Scientist: The target is a plasmid stabilization system protein from Idiomarinaceae: MNTARTLVNYTHVSQVTLTILIRYMNQFIGEVEASAIARELVLATESKLANNPKQFPVCPELEMLGITDYRQVTYKKYKVLFRLDESKQEAHVMALMRQKQSAQQLLIDYVIKAPT

The starting binder is a nanobody, numbered sequentially: EVQLVESGGGTVQPGGSLRLSCEVSGTWSLIETIGWDRQAPGKQRELVATISSSGRINYADSVKGRFAISRDKDKNTVYLEMNNLKPEDTAVYYCDVVPLLRTSKGDRRSWGQGTQVTVSS

Computed backbone of the complex, before any changes:
């Protein structure tokens, strides 16, 4: 249990993006199912990042723009952007979204324009 | 991030009633569970009641049948109705949350200063 695992935490923006994703899914499948999928995504993200988060690549869309500190993990139809703080063995989830969403546009909309 | 503000404590006689309120900021879909703990002087903090995001409710054995937890999603408020209060219910009551998303490691504690409930004979 107390092995040196990568600890996952979530920025304010990531919480906003998850709320948006839940509202999007709610329109089609209802609040209960949308919330269940959101929980599944969070658990999968934490499981995938726990032991070797460096295996996941820099987000390709952002890498093309010269942004190299946002890595990407995928799960089903979703993707999750995170940064690593290796000195603390932490992964900071920056955004959760559908795979077809633009990472660049989402960061502009919610990182730059969103309070806190 | 979820923030919690407790209110509703006070002093009552044995057999009396109080209603505690916990105002919740944030969305309910980002909360795993929310509930009430209490701590009497010199004793360990104990769980009193919880309600999950799906509506599942649990009570400590010592309060079953006397306390009722509920939520009002429209007002983002969780209530603890305390009936037939006994001197052993005297404690500081804390609203506490287990969020779905953790914002920092090591910040998991009661989100408010608590509200004092005193049952005096």
């Amino acid at each position: 249990m107390n092995t040196a695992r990568t600890l996952v935490n979530y920025t304010h923006v990531s919480q906003v993006t998850l709320t948006i994703l839940i509202r999007y899914m709610n329109q089609f499948i209802g609040e209960v199912e949308a919330s269940a999928i959101a929980r599944e995504l969070v658990l999968a993200t934490e499981s995938k990042l726990a032991n070797n988060p460096k295996q996941f690549p820099v987000c390709p869309e952002l890498e093309m723009l010269g942004i190299t500190d946002y890595r990407q993990v995928t799960y089903k139809k979703y993707k999750v952007l995170f940064r690593l703080d290796e000195s603390k063995q932490e992964a900071h989830v920056m955004a959760l979204m559908r795979q077809k969403q633009s990472a660049q546009q989402l960061l502009i909309d919610y990182v730059i324009k969103a309070p806190t | 991030e979820v923030q919690l503000v407790e209110s509703g404590g006070g002093t009552v006689q044995p057999g009396g009633s109080l209603r505690l309120s916990c105002e919740v900021s944030g969305t309910w879909s980002l909360i795993e569970t929310i509930g009430w703990d209490r701590q009497a002087p010199g004793k360990q903090r104990e769980l009193v009641a919880t309600i999950s995001s799906s509506g599942r409710i649990n009570y400590a054995d010592s309060v079953k049948g006397r306390f009722a937890i509920s939520r009002d999603k429209d007002k983002n408020t969780v209530y603890l109705e305390m009936n037939n209060l006994k001197p052993e219910d005297t404690a500081v009551y804390y609203c506490d949350v287990v969020p779905l998303l953790r914002t920092s490691k090591g910040d998991r504690r009661s989100w408010g200063q608590g509200t004092q409930v005193t049952v005096s004979s």

All structures and outcomes here are computed predictions, with no lab measurement behind them.

I'd welcome your opinion on whether L30→V/L100→V/L101→R pushes affinity up or down. Binder L30 touches target L18, L100 touches target R39, and L101 nestles among target Y10, Q15, L18 and V42.

Colleague: Far down, by prediction, and no reliable complex emerges. Arginine probably suits that largely greasy patch poorly, though two leucines also shrink.

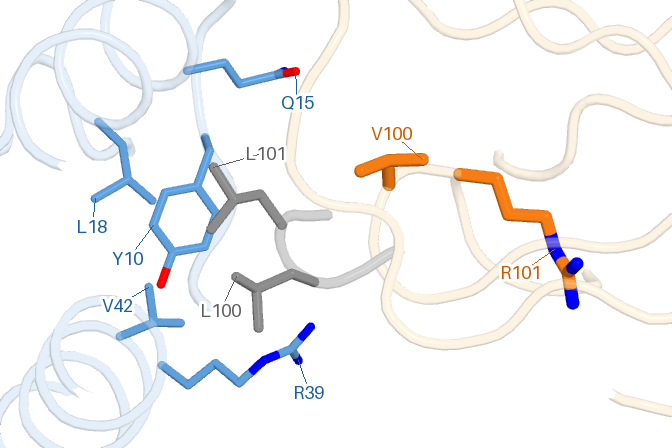
L101→R and L100→V overlaid on the parent pose near target Y10, L18, R39 and V42, with old side chains gray, new ones orange and target residues blue. In every panel, a dashed line is a polar contact in that particular model; only those that persist from model to model count as bonds in the text.

Scientist: True or false: S29→M/I31→D/S53→P changes binding very little. Binder S29 meets target I22, while I31 grazes target R39 and S53 hydrogen-bonds to it.

Colleague: False; predicted binding deteriorates sharply, leaving the placement uncertain. Proline removes the hydrogen-bonding hydroxyl, and aspartate might unsettle CDR1.

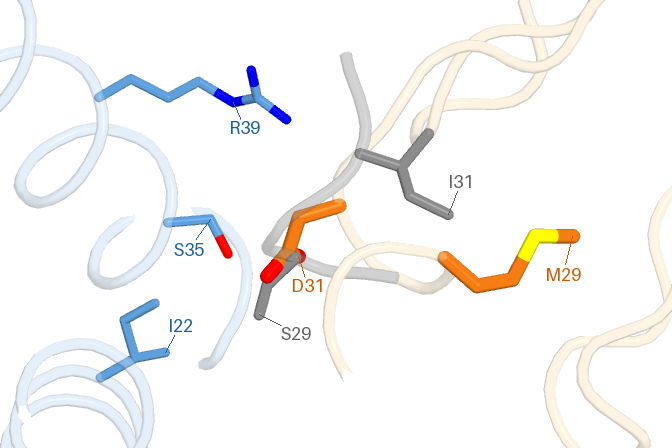
S29→M and I31→D overlaid on the parent pose near target I22, S35 and R39.

Scientist: Does T27→H/L30→Q/L101→F do anything at all? Binder T27 brushes target T19, and both leucines touch target L18.

Colleague: Yes, it greatly weakens modelled binding, with no dependable docking. Glutamine may be too polar, or phenylalanine too bulky.

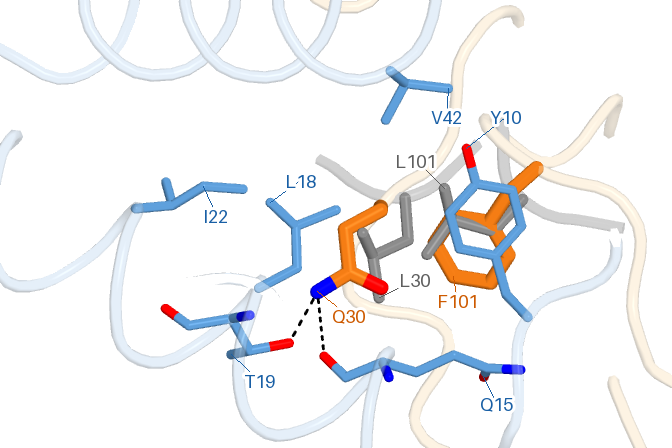
L101→F and L30→Q near target Y10, Q15, L18 and V42.

Scientist: What's L30→M/L101→A/R102→Y likely to do? Beyond the leucine contacts, binder R102 makes a backbone hydrogen bond with target Y10 and a salt bridge with target E46.

Colleague: Likely diminish binding severely; the prediction finds no convincing fit. Alanine may leave a hollow, and tyrosine lacks the charge to pair with E46.

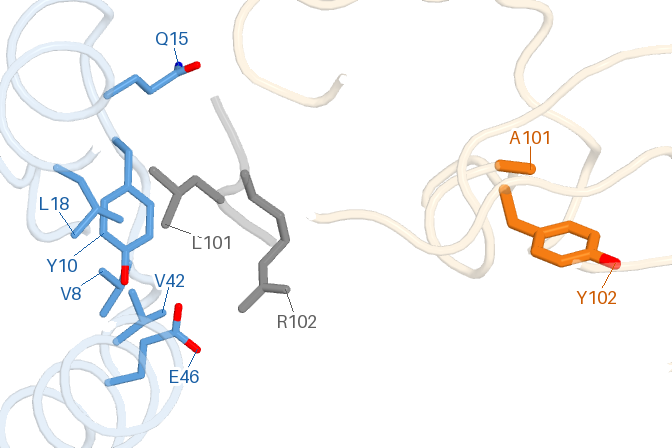
R102→Y and L101→A overlaid on the parent pose near target Y10, V42 and E46.

Scientist: Up or down for L30→Q/I31→A/R102→L? These binder residues meet target L18, R39 (faintly), and Y10 and E46, respectively.

Colleague: Predicted affinity goes steeply down, without a trustworthy pose. Binder L101 is intact, so it evidently cannot hold the interface alone. Lost hydrophobic packing or lost charge could be responsible.

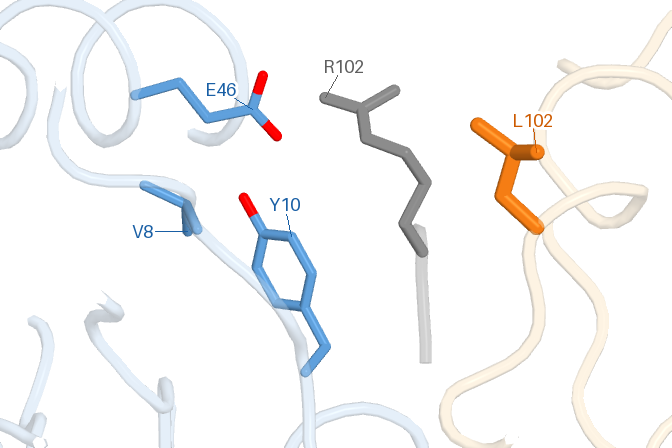
R102→L overlaid on the parent pose near target V8, Y10 and E46.

Scientist: True or false: S29→E/K105→S changes little. Binder S29 rests against target I22; K105 has no lasting contact.

Colleague: False; predicted binding improves, and this becomes the parent sequence. E29 keeps I22 and adds a salt bridge with target R23, the probable benefit, although S105, still out of contact, could help indirectly. Binder T27 now settles against target T19, and L30 against target Q15.

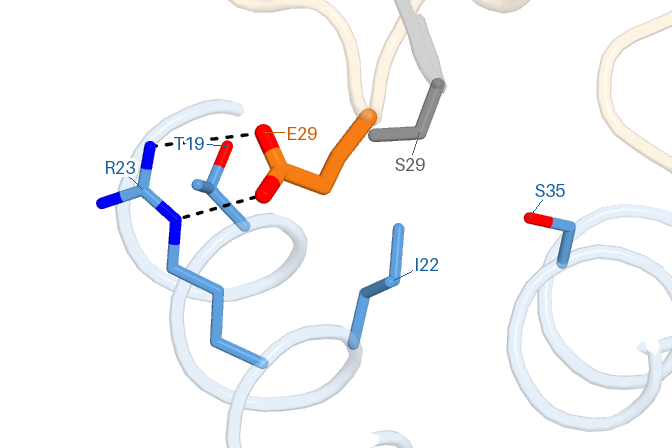
S29→E near target T19, I22 and R23.

Scientist: Does T27→S/L30→R/E32→G do anything? Binder T27 and L30 have those new contacts, and E32 forms a salt bridge with target R39.

Colleague: Yes, it badly weakens predicted binding, and the arrangement becomes unclear. Arginine beside hydrophobic target L18 seems unfavorable, while glycine gives up the bridge and may loosen the loop.

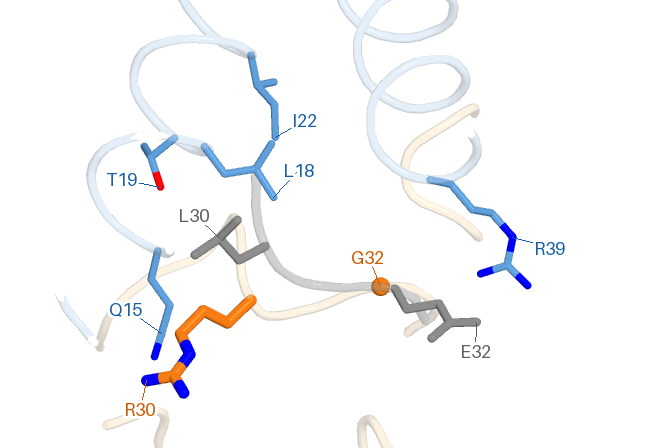
L30→R and E32→G overlaid on the parent pose near target Q15, L18 and R39.

Scientist: What's T27→Y/E32→Q/D107→P likely to do? Binder T27 touches target T19, E32 pairs with target R39, and D107 makes no steady contact.

Colleague: Likely enhance binding, so this is the new parent sequence. Y27 spreads across target H12, V16 and T19, and binder E29 gains T19 too. Q32 hydrogen-bonds to R39, so that salt bridge appears dispensable, and P107 stays off the interface. The ring's wider coverage of the helix is a plausible cause.

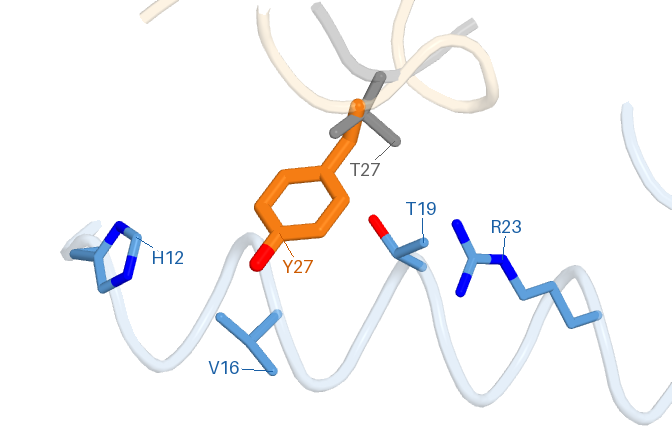
T27→Y near target H12, V16 and T19.

Scientist: Would Y27→T/R109→F push affinity up or down? Binder Y27 covers that helix patch, while R109 has no regular partner.

Colleague: Well down in the model, with no credible complex. Losing the ring probably hurts, but R109→F may also act indirectly.

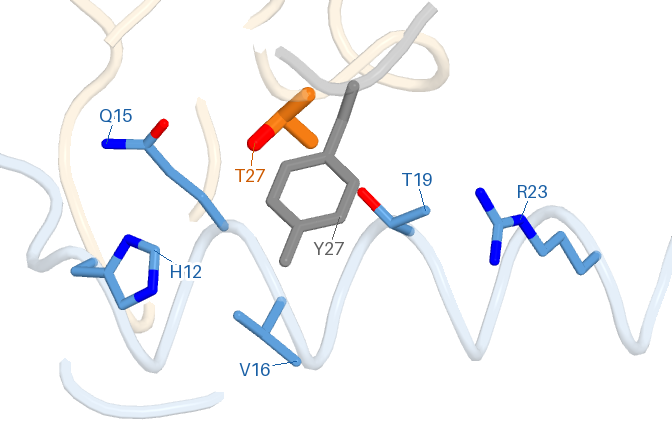
Y27→T overlaid on the parent pose near target H12, V16 and T19.

Scientist: True or false: E29→Y/T103→H changes little. Binder E29 touches target T19 and I22 and bridges to R23; T103 skims target N9 and Y10.

Colleague: False; computed binding deteriorates greatly. Y29 lies against target I22 and S35, abandoning R23, and binder L30 loses target Q15, which H103 now hydrogen-bonds. Binder S53, R102 and S104 gain contacts with target R39, N9 and Y10, respectively. This rearrangement apparently cannot compensate for the lost salt bridge.

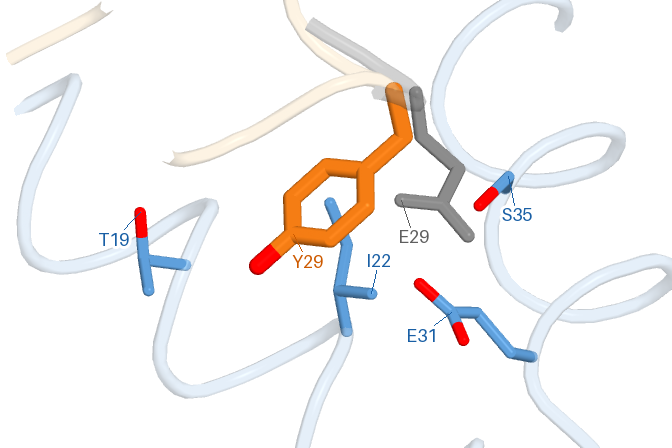
E29→Y near target T19, I22 and S35, with the old binder laid onto the new pose.

Scientist: Does E29→D/L101→Y do anything? Binder E29 pairs with target R23, and L101 fills the patch between target Y10 and V42.

Colleague: Yes, it weakens expected binding drastically, leaving no settled pose. Aspartate keeps the charge, so I suspect mainly crowding by tyrosine.

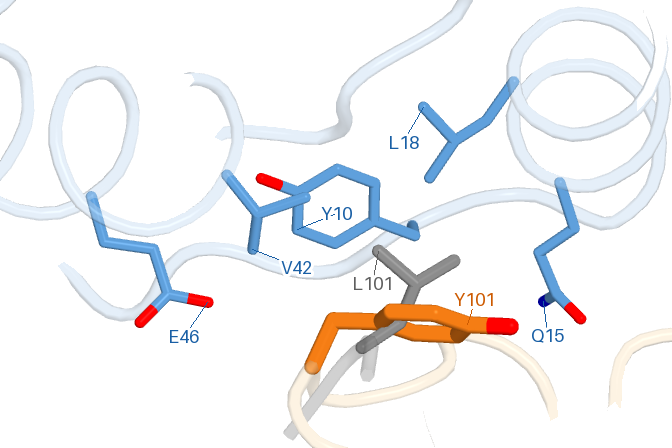
L101→Y near target Y10, Q15, L18 and V42.

Scientist: What's Y27→S/L30→Y/L100→Y likely to do? Binder Y27 covers target H12, V16 and T19, L30 meets target Q15 and L18, and L100 meets target R39 and V42.

Colleague: Likely diminish binding heavily; the model cannot place the binder reliably. Serine covers little surface, and the new rings may not fit where leucines did.

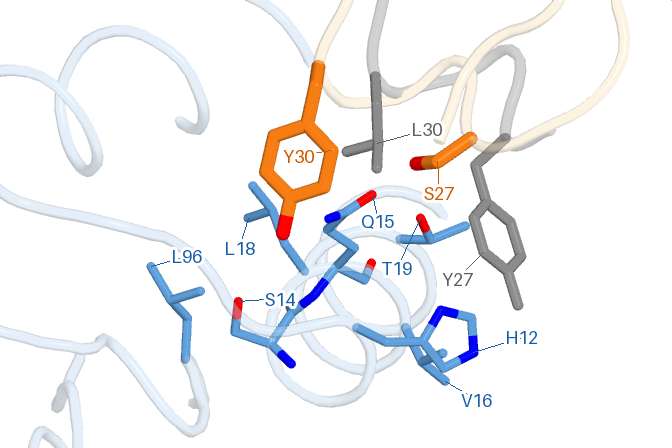
L30→Y and Y27→S overlaid on the parent pose near target H12, V16, L18 and T19.

Scientist: Up or down for Y27→T/E29→D? Both binder residues lie along the target helix running through H12 and R23.

Colleague: Down in the prediction, plainly but not drastically. T27 retains only target T19, while D29 preserves T19, I22 and the R23 salt bridge, so the missing ring is the likelier cause. This milder loss suggests that R109→F and L101→Y contributed to the earlier collapses.

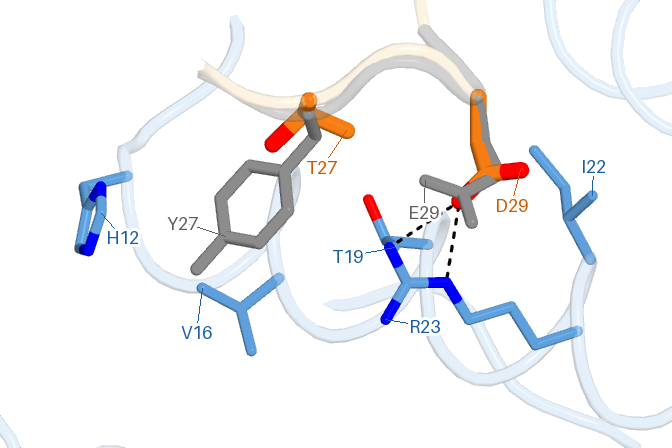
E29→D and Y27→T near target H12, V16, T19 and R23.

Scientist: True or false: P99→S/L101→V/S104→A changes little. Binder P99 has no steady contact, L101 touches target Y10, Q15, L18 and V42, and S104 grazes target N9.

Colleague: False; modelled binding improves, giving a new parent sequence. V101 keeps only Y10 and V42, S99 and A104 add nothing directly, and binder L100 gains target A38. The contacts don't clearly explain the gain; perhaps removing proline lets CDR3 settle better.

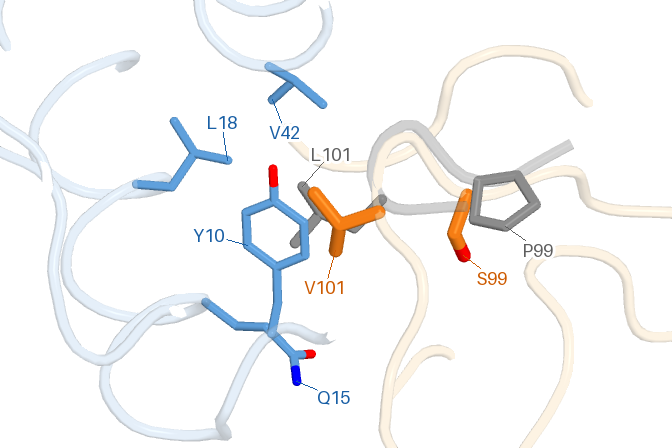
L101→V and P99→S near target Y10, Q15, L18 and V42.

Scientist: Does S52→A/V101→L/G106→S do anything? Of these binder residues, only V101 consistently touches the target, at Y10 and V42.

Colleague: Not really; it's predicted to be neutral, and the parent sequence stays. Leucine regains target Q15 and L18 without evident benefit, and the other two remain out of contact.

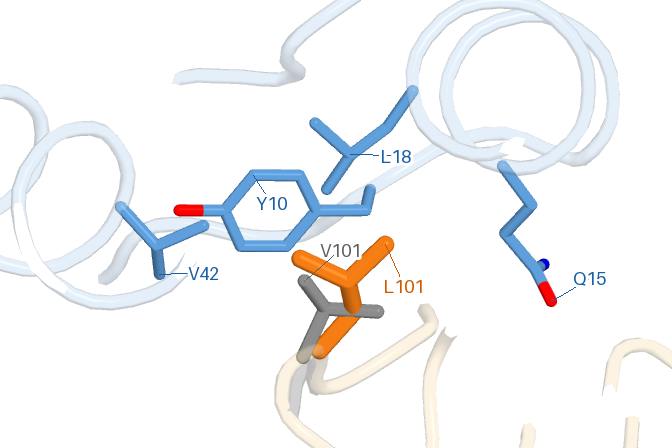
V101→L near target Y10, Q15, L18 and V42.

Scientist: What's I57→L/V101→L/G106→S likely to do? Binder I57, like G106, has no steady partner, and V101 sits against target Y10 and V42.

Colleague: Likely nothing, so the parent sequence stands. Leucine recovers the same contacts, and the others make none. Valine and leucine look interchangeable, hinting that the earlier gain came from P99→S or S104→A.

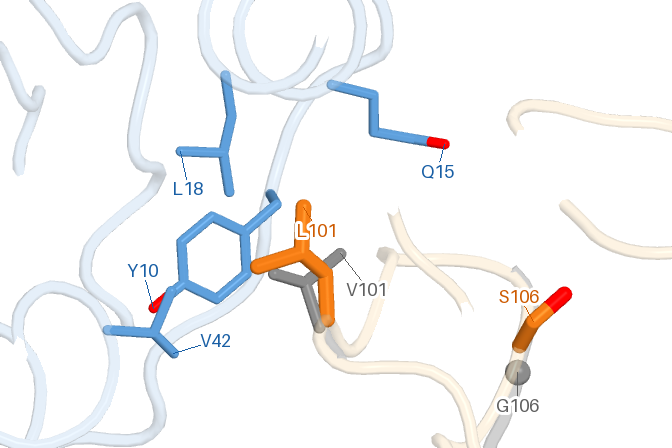
V101→L and G106→S with target Y10, Q15, L18 and V42.

Scientist: Would L30→H/V101→W push affinity up or down? Binder L30 touches target Q15 and L18, and V101 touches target Y10 and V42.

Colleague: Strongly down, by prediction, with no dependable pose. Tryptophan probably overfills the patch, and histidine is a more polar neighbor for L18.

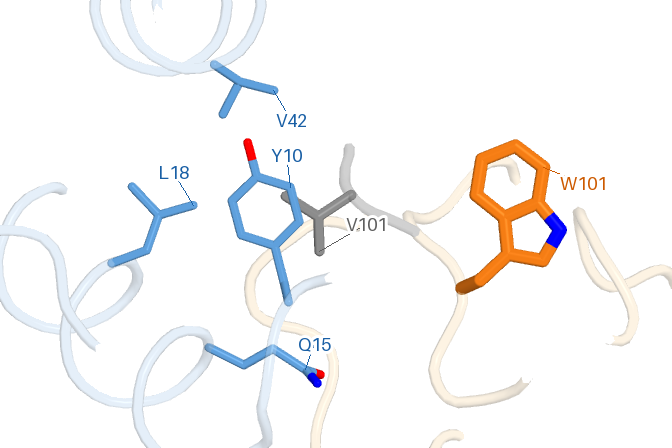
V101→W overlaid on the parent pose near target Y10, Q15, L18 and V42.

Scientist: Which design comes out best overall?

Colleague: The one carrying T27→Y/S29→E/E32→Q/P99→S/L101→V/S104→A/K105→S/D107→P. It is predicted to bind far better than the start, with moderate confidence in the interface. Its sequence is: EVQLVESGGGTVQPGGSLRLSCEVSGYWELIQTIGWDRQAPGKQRELVATISSSGRINYADSVKGRFAISRDKDKNTVYLEMNNLKPEDTAVYYCDVVSLVRTASGPRRSWGQGTQVTVSS

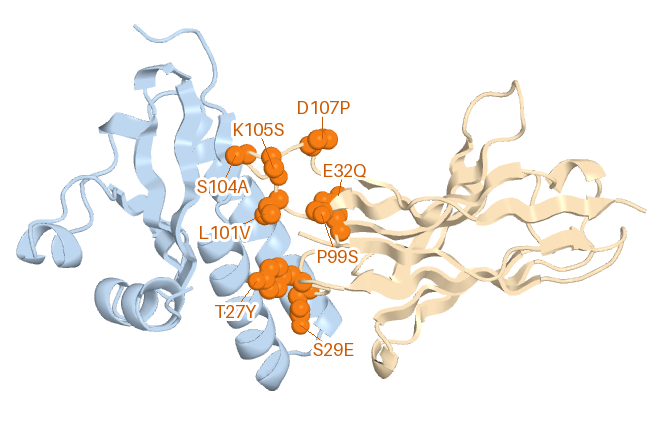
The final complex, with the target pale blue, the binder pale orange and side chains that differ from the start as orange spheres.

Scientist: What does this target want from a binder?

Colleague: In CDR1, the predictions favor tyrosine at 27 over target H12, Q15, V16 and T19, glutamate at 29 pairing with target R23, and leucine at 30 against target Q15 and L18. In CDR3, they favor leucine at 100 against target A38, R39 and V42, and valine or leucine at 101 against target Y10 and V42. Binder R102 hydrogen-bonds to target N9 and Y10's backbone, while framework R71 and K73 form salt bridges with target E31.

They disfavor a small residue at 27, tyrosine at 29, aromatics, arginine or alanine at 101, and replacing binder L30, L100 or R102. These edits always came in combinations, so the case against any one remains an inference.